# Side-chain replacements in a minibinder against peptidyl-prolyl cis-trans isomerase C

A histidine on a β-strand, offering both an aromatic ring and a hydrogen-bonding partner, distinguished the site on peptidyl-prolyl cis-trans isomerase C from Pseudomonas alcaligenes. An 89-residue helical minibinder was modelled against it and the surrounding residues. Every structure and binding effect described here was predicted by computation, and none was measured.

Target sequence: MPKAMARHILVKTEAEAAALKKRIAAGEAFDVLAKKYSTCPSGKKGGDLGEVRPGQMVRAVDQVIFKKPLREVHGPVKTQFGYHLIQVFYRE

Starting binder: SAEEFLRELEEVLRGMPPEVREMIVRAARRIVEALEGGRVEEVEPDDSYILIEAGFDIEDRYSSRRARRVVRRIREILELVSRLREARR

The binder's third helix formed most of the interface. Its Tyr49 and Glu53 met at that histidine, target His8, while its Asp46 hydrogen-bonded to target Gln80. The fourth helix reached target Arg53 and Gly55. Each mutant carried replacements in the binder and was compared with the baseline, the best design up to that point.

## p.Ile50Trp

Binder Ile50, in the third helix, rested against target Phe81 and was replaced by tryptophan. The mutant was far less likely to bind, by the model. No reliable binding arrangement emerged, so new contacts could not be assigned. The indole may have been too large for the space beside the target's ring.

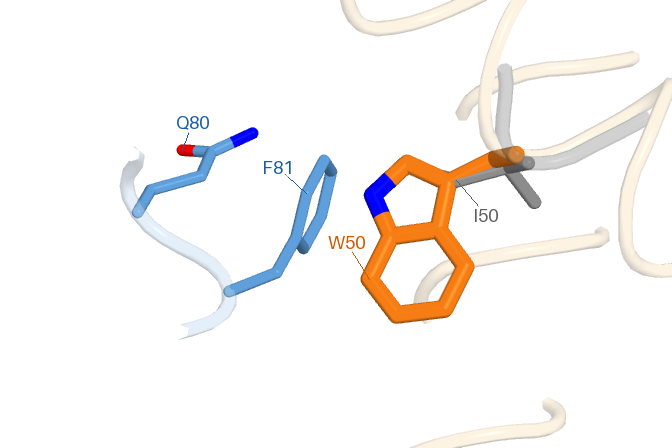
Close-up of p.Ile50Trp, with the old side chain in gray, the new one in orange, and target Gln80 and Phe81 in blue. Dashes in these pictures mark polar contacts in a single prediction; the text counts only contacts that most of the models share.

## p.Glu53Asn

Asparagine replaced binder Glu53, which hydrogen-bonded to target His8 and Ser42, including the serine's backbone, and lay against target Cys40 and Pro41. The predicted effect was strongly negative, and the binder's placement became uncertain. Shorter and uncharged, asparagine probably could not reproduce the carboxylate's network.

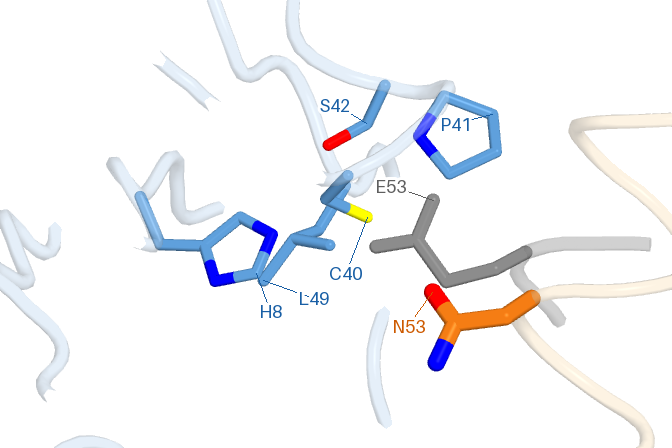
The p.Glu53Asn replacement beside target His8, Cys40, Pro41 and Ser42.

## p.Leu78Glu + p.Glu86Ile

In the binder's fourth helix, Leu78 grazed target Gln56 and became glutamate, while Glu86 grazed target Pro2 and became isoleucine. By the model, binding became much less likely, with no dependable complex. Such faint contacts did not explain the loss, and neither replacement could be blamed separately.

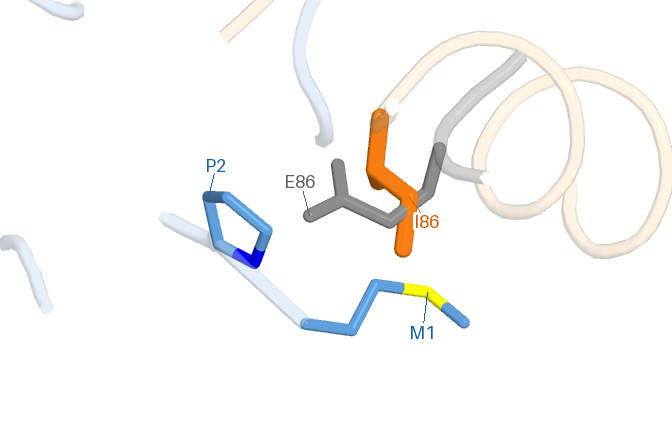
The p.Glu86Ile replacement, overlaid on the baseline pose, near target Met1 and Pro2.

## p.Tyr49Trp

Binder Tyr49 nestled among target His8, Met57, Val58 and Phe81, and its backbone hydrogen-bonded to that of target Gln56. Exchanging it for tryptophan had a large negative predicted effect. The model could not place the binder with confidence, which suggested that this largely hydrophobic pocket had room for a single ring but not a fused pair.

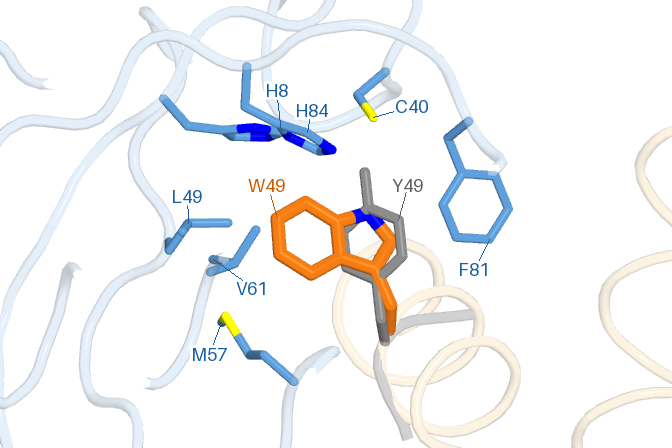
The p.Tyr49Trp replacement among target His8, Met57, Phe81 and His84.

## p.Leu78Arg

Binder Leu78, with its light touch on target Gln56, was changed to arginine. The predicted effect was about neutral, and the baseline stayed.

The arginine lay along target Gln56 and hydrogen-bonded to it and to the backbone of target Glu51. Binder Ser48 gained a hydrogen bond to the target Gln56 backbone, and binder Ile52 reached target Met57, but binder Asp46 lost contact with target Val58. The gains may have been offset by that loss, or by the cost of ordering a flexible side chain and stripping away its water.

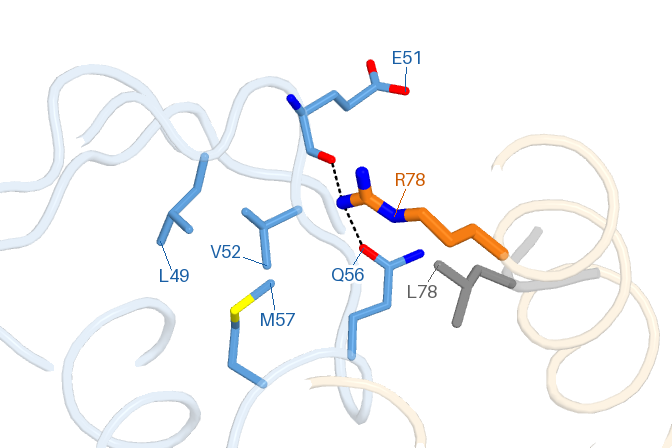
The p.Leu78Arg replacement with target Glu51, Gln56 and Met57.

## p.Leu78Ile + p.Glu79Ile

Isoleucines replaced binder Leu78 and Glu79, both of which brushed target Gln56, with the glutamate also skimming target Arg53. This mutant was far less likely to bind, by the model, and had no well-defined placement. Adjacent β-branched residues may have weakened the fourth helix, or removing an acid near the target's arginine may have mattered. The pairing left these possibilities unresolved.

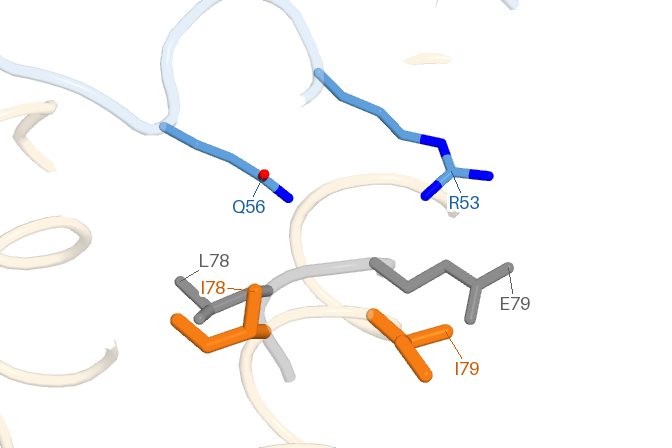
The p.Leu78Ile + p.Glu79Ile replacements beside target Arg53 and Gln56.

## p.Ile50Ala

Binder Ile50, the neighbor of target Phe81, was trimmed to alanine. The predicted effect was sharply negative, leaving no trustworthy structure of the complex. A methyl group probably covered too little of the target's ring. Taken with the tryptophan result, this pointed to a need for a hydrophobic side chain of intermediate size.

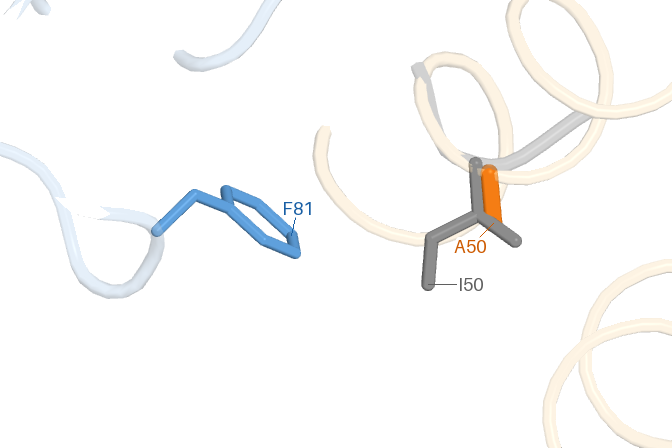
The p.Ile50Ala replacement, superimposed on the baseline pose, with target Phe81.

## p.Asp60Glu

Binder Asp60, late in the third helix, formed a salt bridge with target Lys44. Glutamate kept the charge and added a methylene group. Binding became far less likely, by the model, and the interface could not be reliably defined. The salt bridge may have depended on exact reach, although that contact alone hardly explained so large a change.

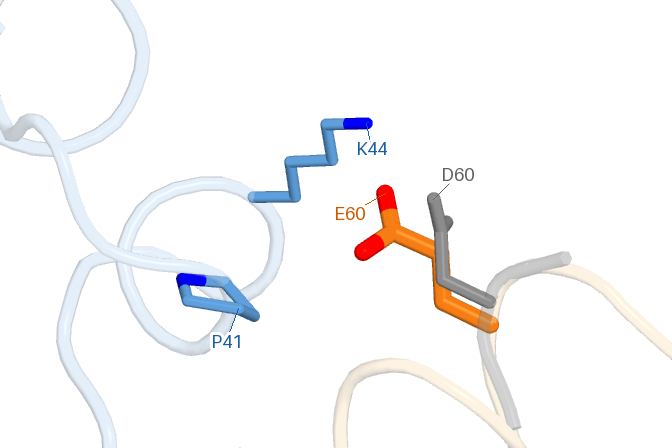
The p.Asp60Glu replacement, laid over the baseline pose, near target Pro41 and Lys44.

## p.Ile52Leu + p.Phe56Gln

Leucine replaced binder Ile52, which leaned on target Gln56, and glutamine replaced binder Phe56, which covered target Pro41, Ser42 and Leu49. Together these third-helix changes had a strongly negative predicted effect, and no credible docking remained. Losing an aromatic cover over proline and leucine was a plausible cause, but the altered branching at binder position 52 could also have contributed.

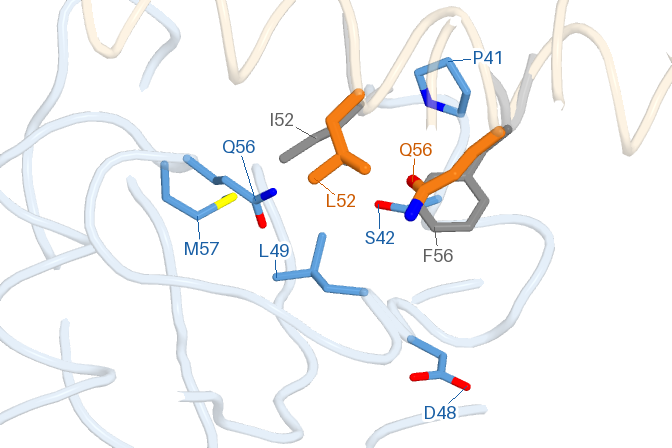
The p.Ile52Leu + p.Phe56Gln replacements on the baseline pose, with target Pro41, Ser42, Leu49 and Gln56.

## p.Glu53Thr

Threonine took the place of binder Glu53, the hydrogen-bonding partner of target His8 and Ser42. The model made this mutant much less likely to bind and left its position unsettled. Like asparagine, threonine was polar but short and neutral, so the site appeared to need glutamate's length, its charge, or both.

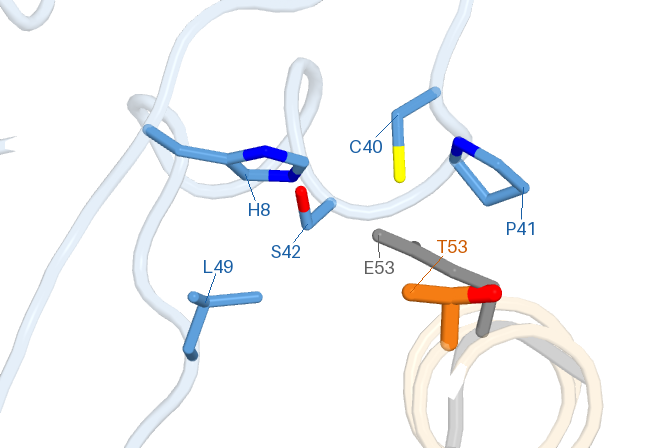
The p.Glu53Thr replacement facing target His8, Cys40, Pro41 and Ser42.

## p.Pro18Glu + p.Tyr49Phe

Binder Pro18, in the second helix and without lasting target contact, became glutamate. Binder Tyr49, in the pocket of target His8, Met57, Val58 and Phe81, became phenylalanine. The predicted effect was positive, and this mutant became the baseline.

Phenylalanine kept the same pocket contacts and the backbone hydrogen bond to target Gln56, so the hydroxyl appeared dispensable for that arrangement. Binder Glu18 made no persistent contact. The contacts did not explain the gain, and this mutant alone could not show which replacement produced it.

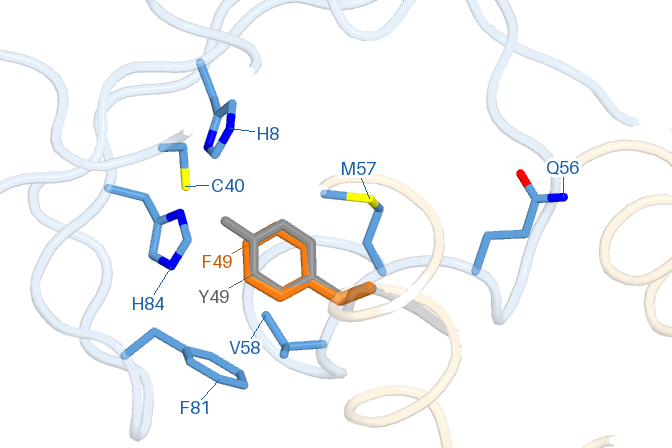
The p.Tyr49Phe replacement among target His8, Gln56, Met57, Val58 and Phe81.

## p.Glu59Asp

Binder Glu59, a third-helix residue that only just reached target Lys45, was shortened to aspartate. The mutant was less likely to bind, by the model, and was set aside. Aspartate had no consistent target contact, and binder Asp60 stopped resting against target Lys44. The shorter acid, which also favors helices less, may have loosened the fit along these lysines.

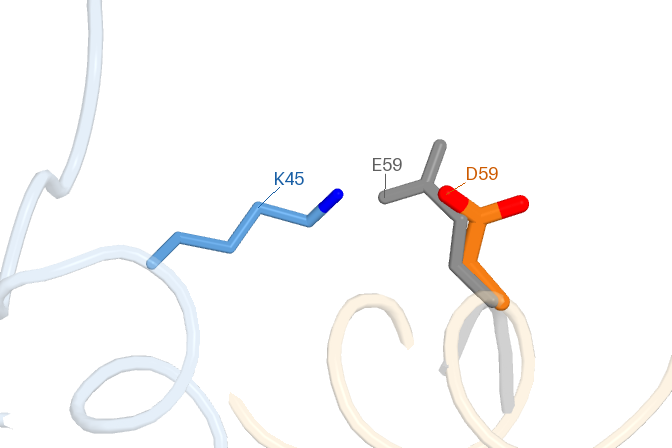
The p.Glu59Asp replacement near target Lys45.

## p.Phe49Tyr

Binder Phe49, seated against target His8, Met57, Val58 and Phe81, was returned to tyrosine while binder Glu18 stayed. By the model, binding became more likely, and this design took over as the baseline.

The pocket contacts and the backbone bond to target Gln56 were unchanged, leaving the hydroxyl's advantage unexplained. The design now differed from the start only by p.Pro18Glu, which isolated that replacement as beneficial in the predictions. Glutamate may have stabilized the second helix, since proline lacks a backbone amide hydrogen.

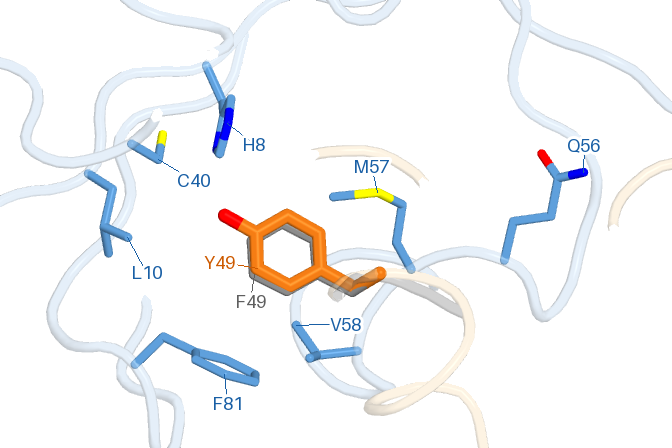
The p.Phe49Tyr replacement with target His8, Leu10, Met57, Val58 and Phe81.

## p.Pro45Leu

Binder Pro45, near the start of the third helix, lightly touched the target stretch from Gly55 to Arg59. With leucine there, the predicted effect was heavily negative, and no convincing complex formed. The larger side chain may have crowded that stretch, or proline's rigidity may have helped to position the beginning of the helix.

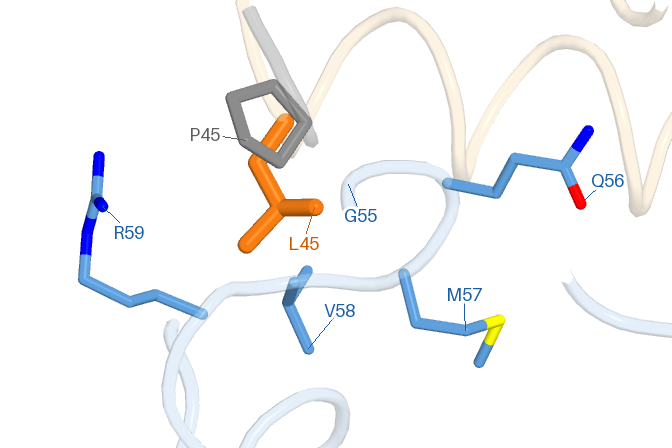
The p.Pro45Leu replacement, overlaid on the baseline pose, along target Gly55 to Arg59.

## p.Ser48Thr + p.Tyr49Arg

Threonine replaced binder Ser48, which sat against target Gln56, and arginine replaced binder Tyr49 in the pocket beside target His8 and Phe81. The pair left the binder far less likely to bind, by the model, with its orientation in doubt. Burying a charge among mostly nonpolar residues was probably costly, though threonine's extra methyl group could have shared the responsibility.

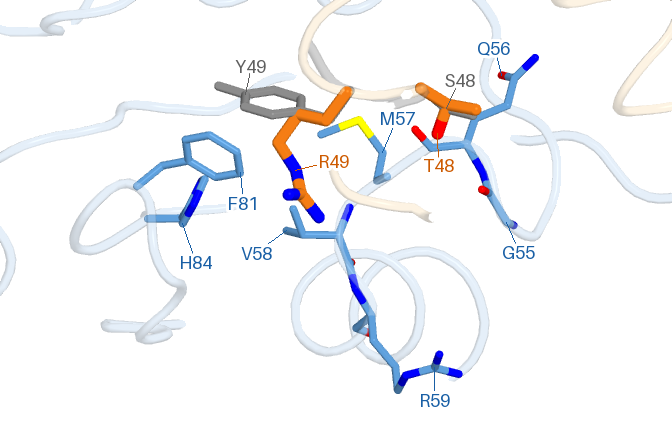
The p.Ser48Thr + p.Tyr49Arg replacements on the baseline pose, with target Gln56, Met57, Val58 and Phe81.

## p.Pro45Met + p.Asp60Trp

Binder Pro45, skirting target Gly55 to Arg59, became methionine, and binder Asp60, paired with target Lys44, became tryptophan. A large negative predicted effect followed, without an interpretable interface. Tryptophan could not form the salt bridge, and methionine lacked proline's compact ring. Other replacements at each position had already fared badly alone, so either change might have sufficed.

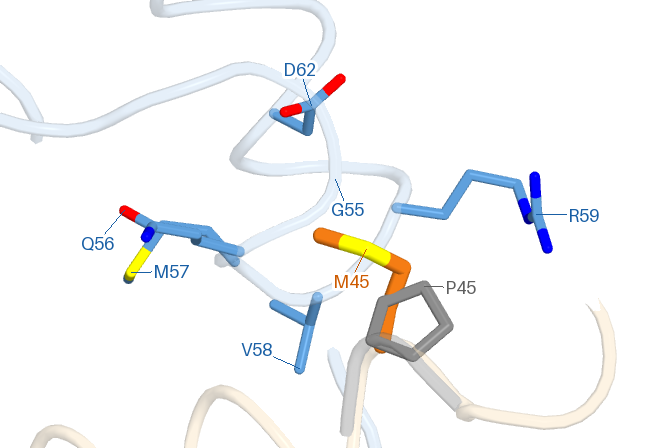
The p.Pro45Met replacement, superimposed on the baseline pose, near target Gly55 to Arg59 and Asp62.

## p.Ser48Ile

Binder Ser48, in contact with target Gln56, was changed to isoleucine. By the model, this mutant was much less likely to bind, and its contacts could not be established. A branched side chain may have obstructed the helix's close approach to the target loop, a reading also compatible with the earlier mutant that carried threonine here.

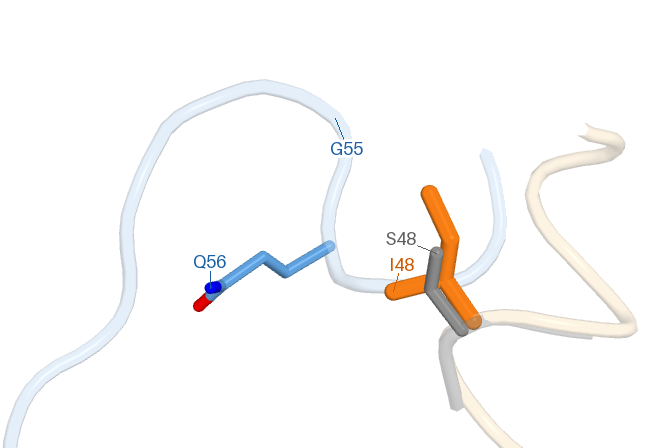
The p.Ser48Ile replacement, laid over the baseline pose, beside target Gly55 and Gln56.

## p.Ala34Leu

Binder Ala34, in the second helix, had no sustained contact with the target and was replaced by leucine. The predicted effect was positive, and the replacement was kept. Leucine made no regular target contact either, so its contacts offered no explanation. It may have improved packing within the binder and thereby steadied the helices facing the target.

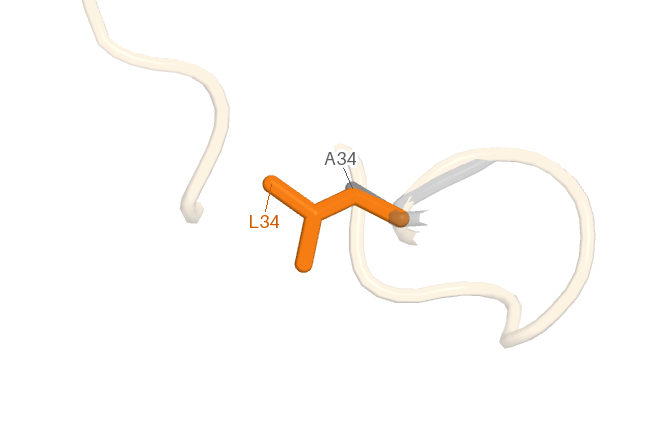
The p.Ala34Leu replacement, with no target residue close enough to be drawn.

## p.Pro18Glu + p.Ala34Leu

The best design overall carried p.Pro18Glu + p.Ala34Leu. It was far more likely to bind than the starting design, by the model, and its interface was predicted with confidence.

Final binder: SAEEFLRELEEVLRGMPEEVREMIVRAARRIVELLEGGRVEEVEPDDSYILIEAGFDIEDRYSSRRARRVVRRIREILELVSRLREARR

Its third helix kept the original contacts, with binder Pro45 now resting on target Val58 and binder Phe56 also reaching target Lys45. In the fourth helix, binder Glu79 formed a salt bridge with target Arg53, binder Ser82 lay against that same arginine, and binder Arg83 and Glu86 met target Met1.

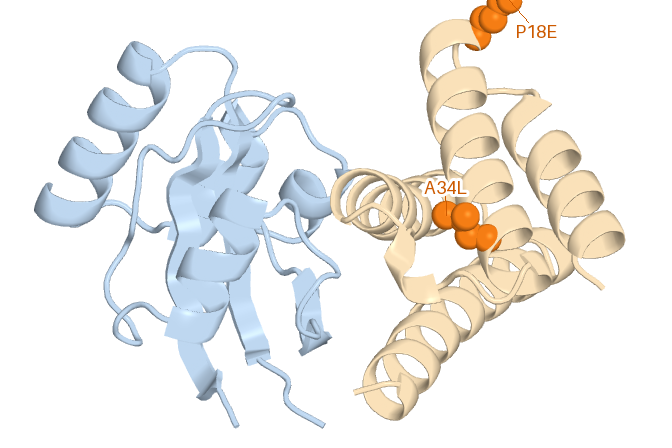
The whole final complex, with the target in pale blue, the binder in pale orange, and side chains that differ from the start as orange spheres.

## What the predictions favored

The predictions favored an interface carried by the binder's third helix. Position 49 suited a single aromatic ring, tyrosine ahead of phenylalanine, in the pocket of target His8, Met57, Val58 and Phe81. Position 53 called for glutamate to reach target His8 and Ser42, position 50 for a medium hydrophobic residue against target Phe81, and position 60 for aspartate opposite target Lys44. Compact binder Pro45 and Ser48 were preferred where the helix passed target Gln56 and its neighbors. An aromatic residue at binder position 56 and an acid at 79 also looked worth keeping, although neither was changed alone.

The predictions argued against extra bulk at binder positions 45, 48, 49 and 50, shorter side chains at 50, 53 and 59, and a longer acid at 60. Added hydrogen bonds from position 78 brought no clear benefit. The favored course was to preserve the closely fitted binding face and seek gains in the supporting second helix, as with binder Glu18 and Leu34.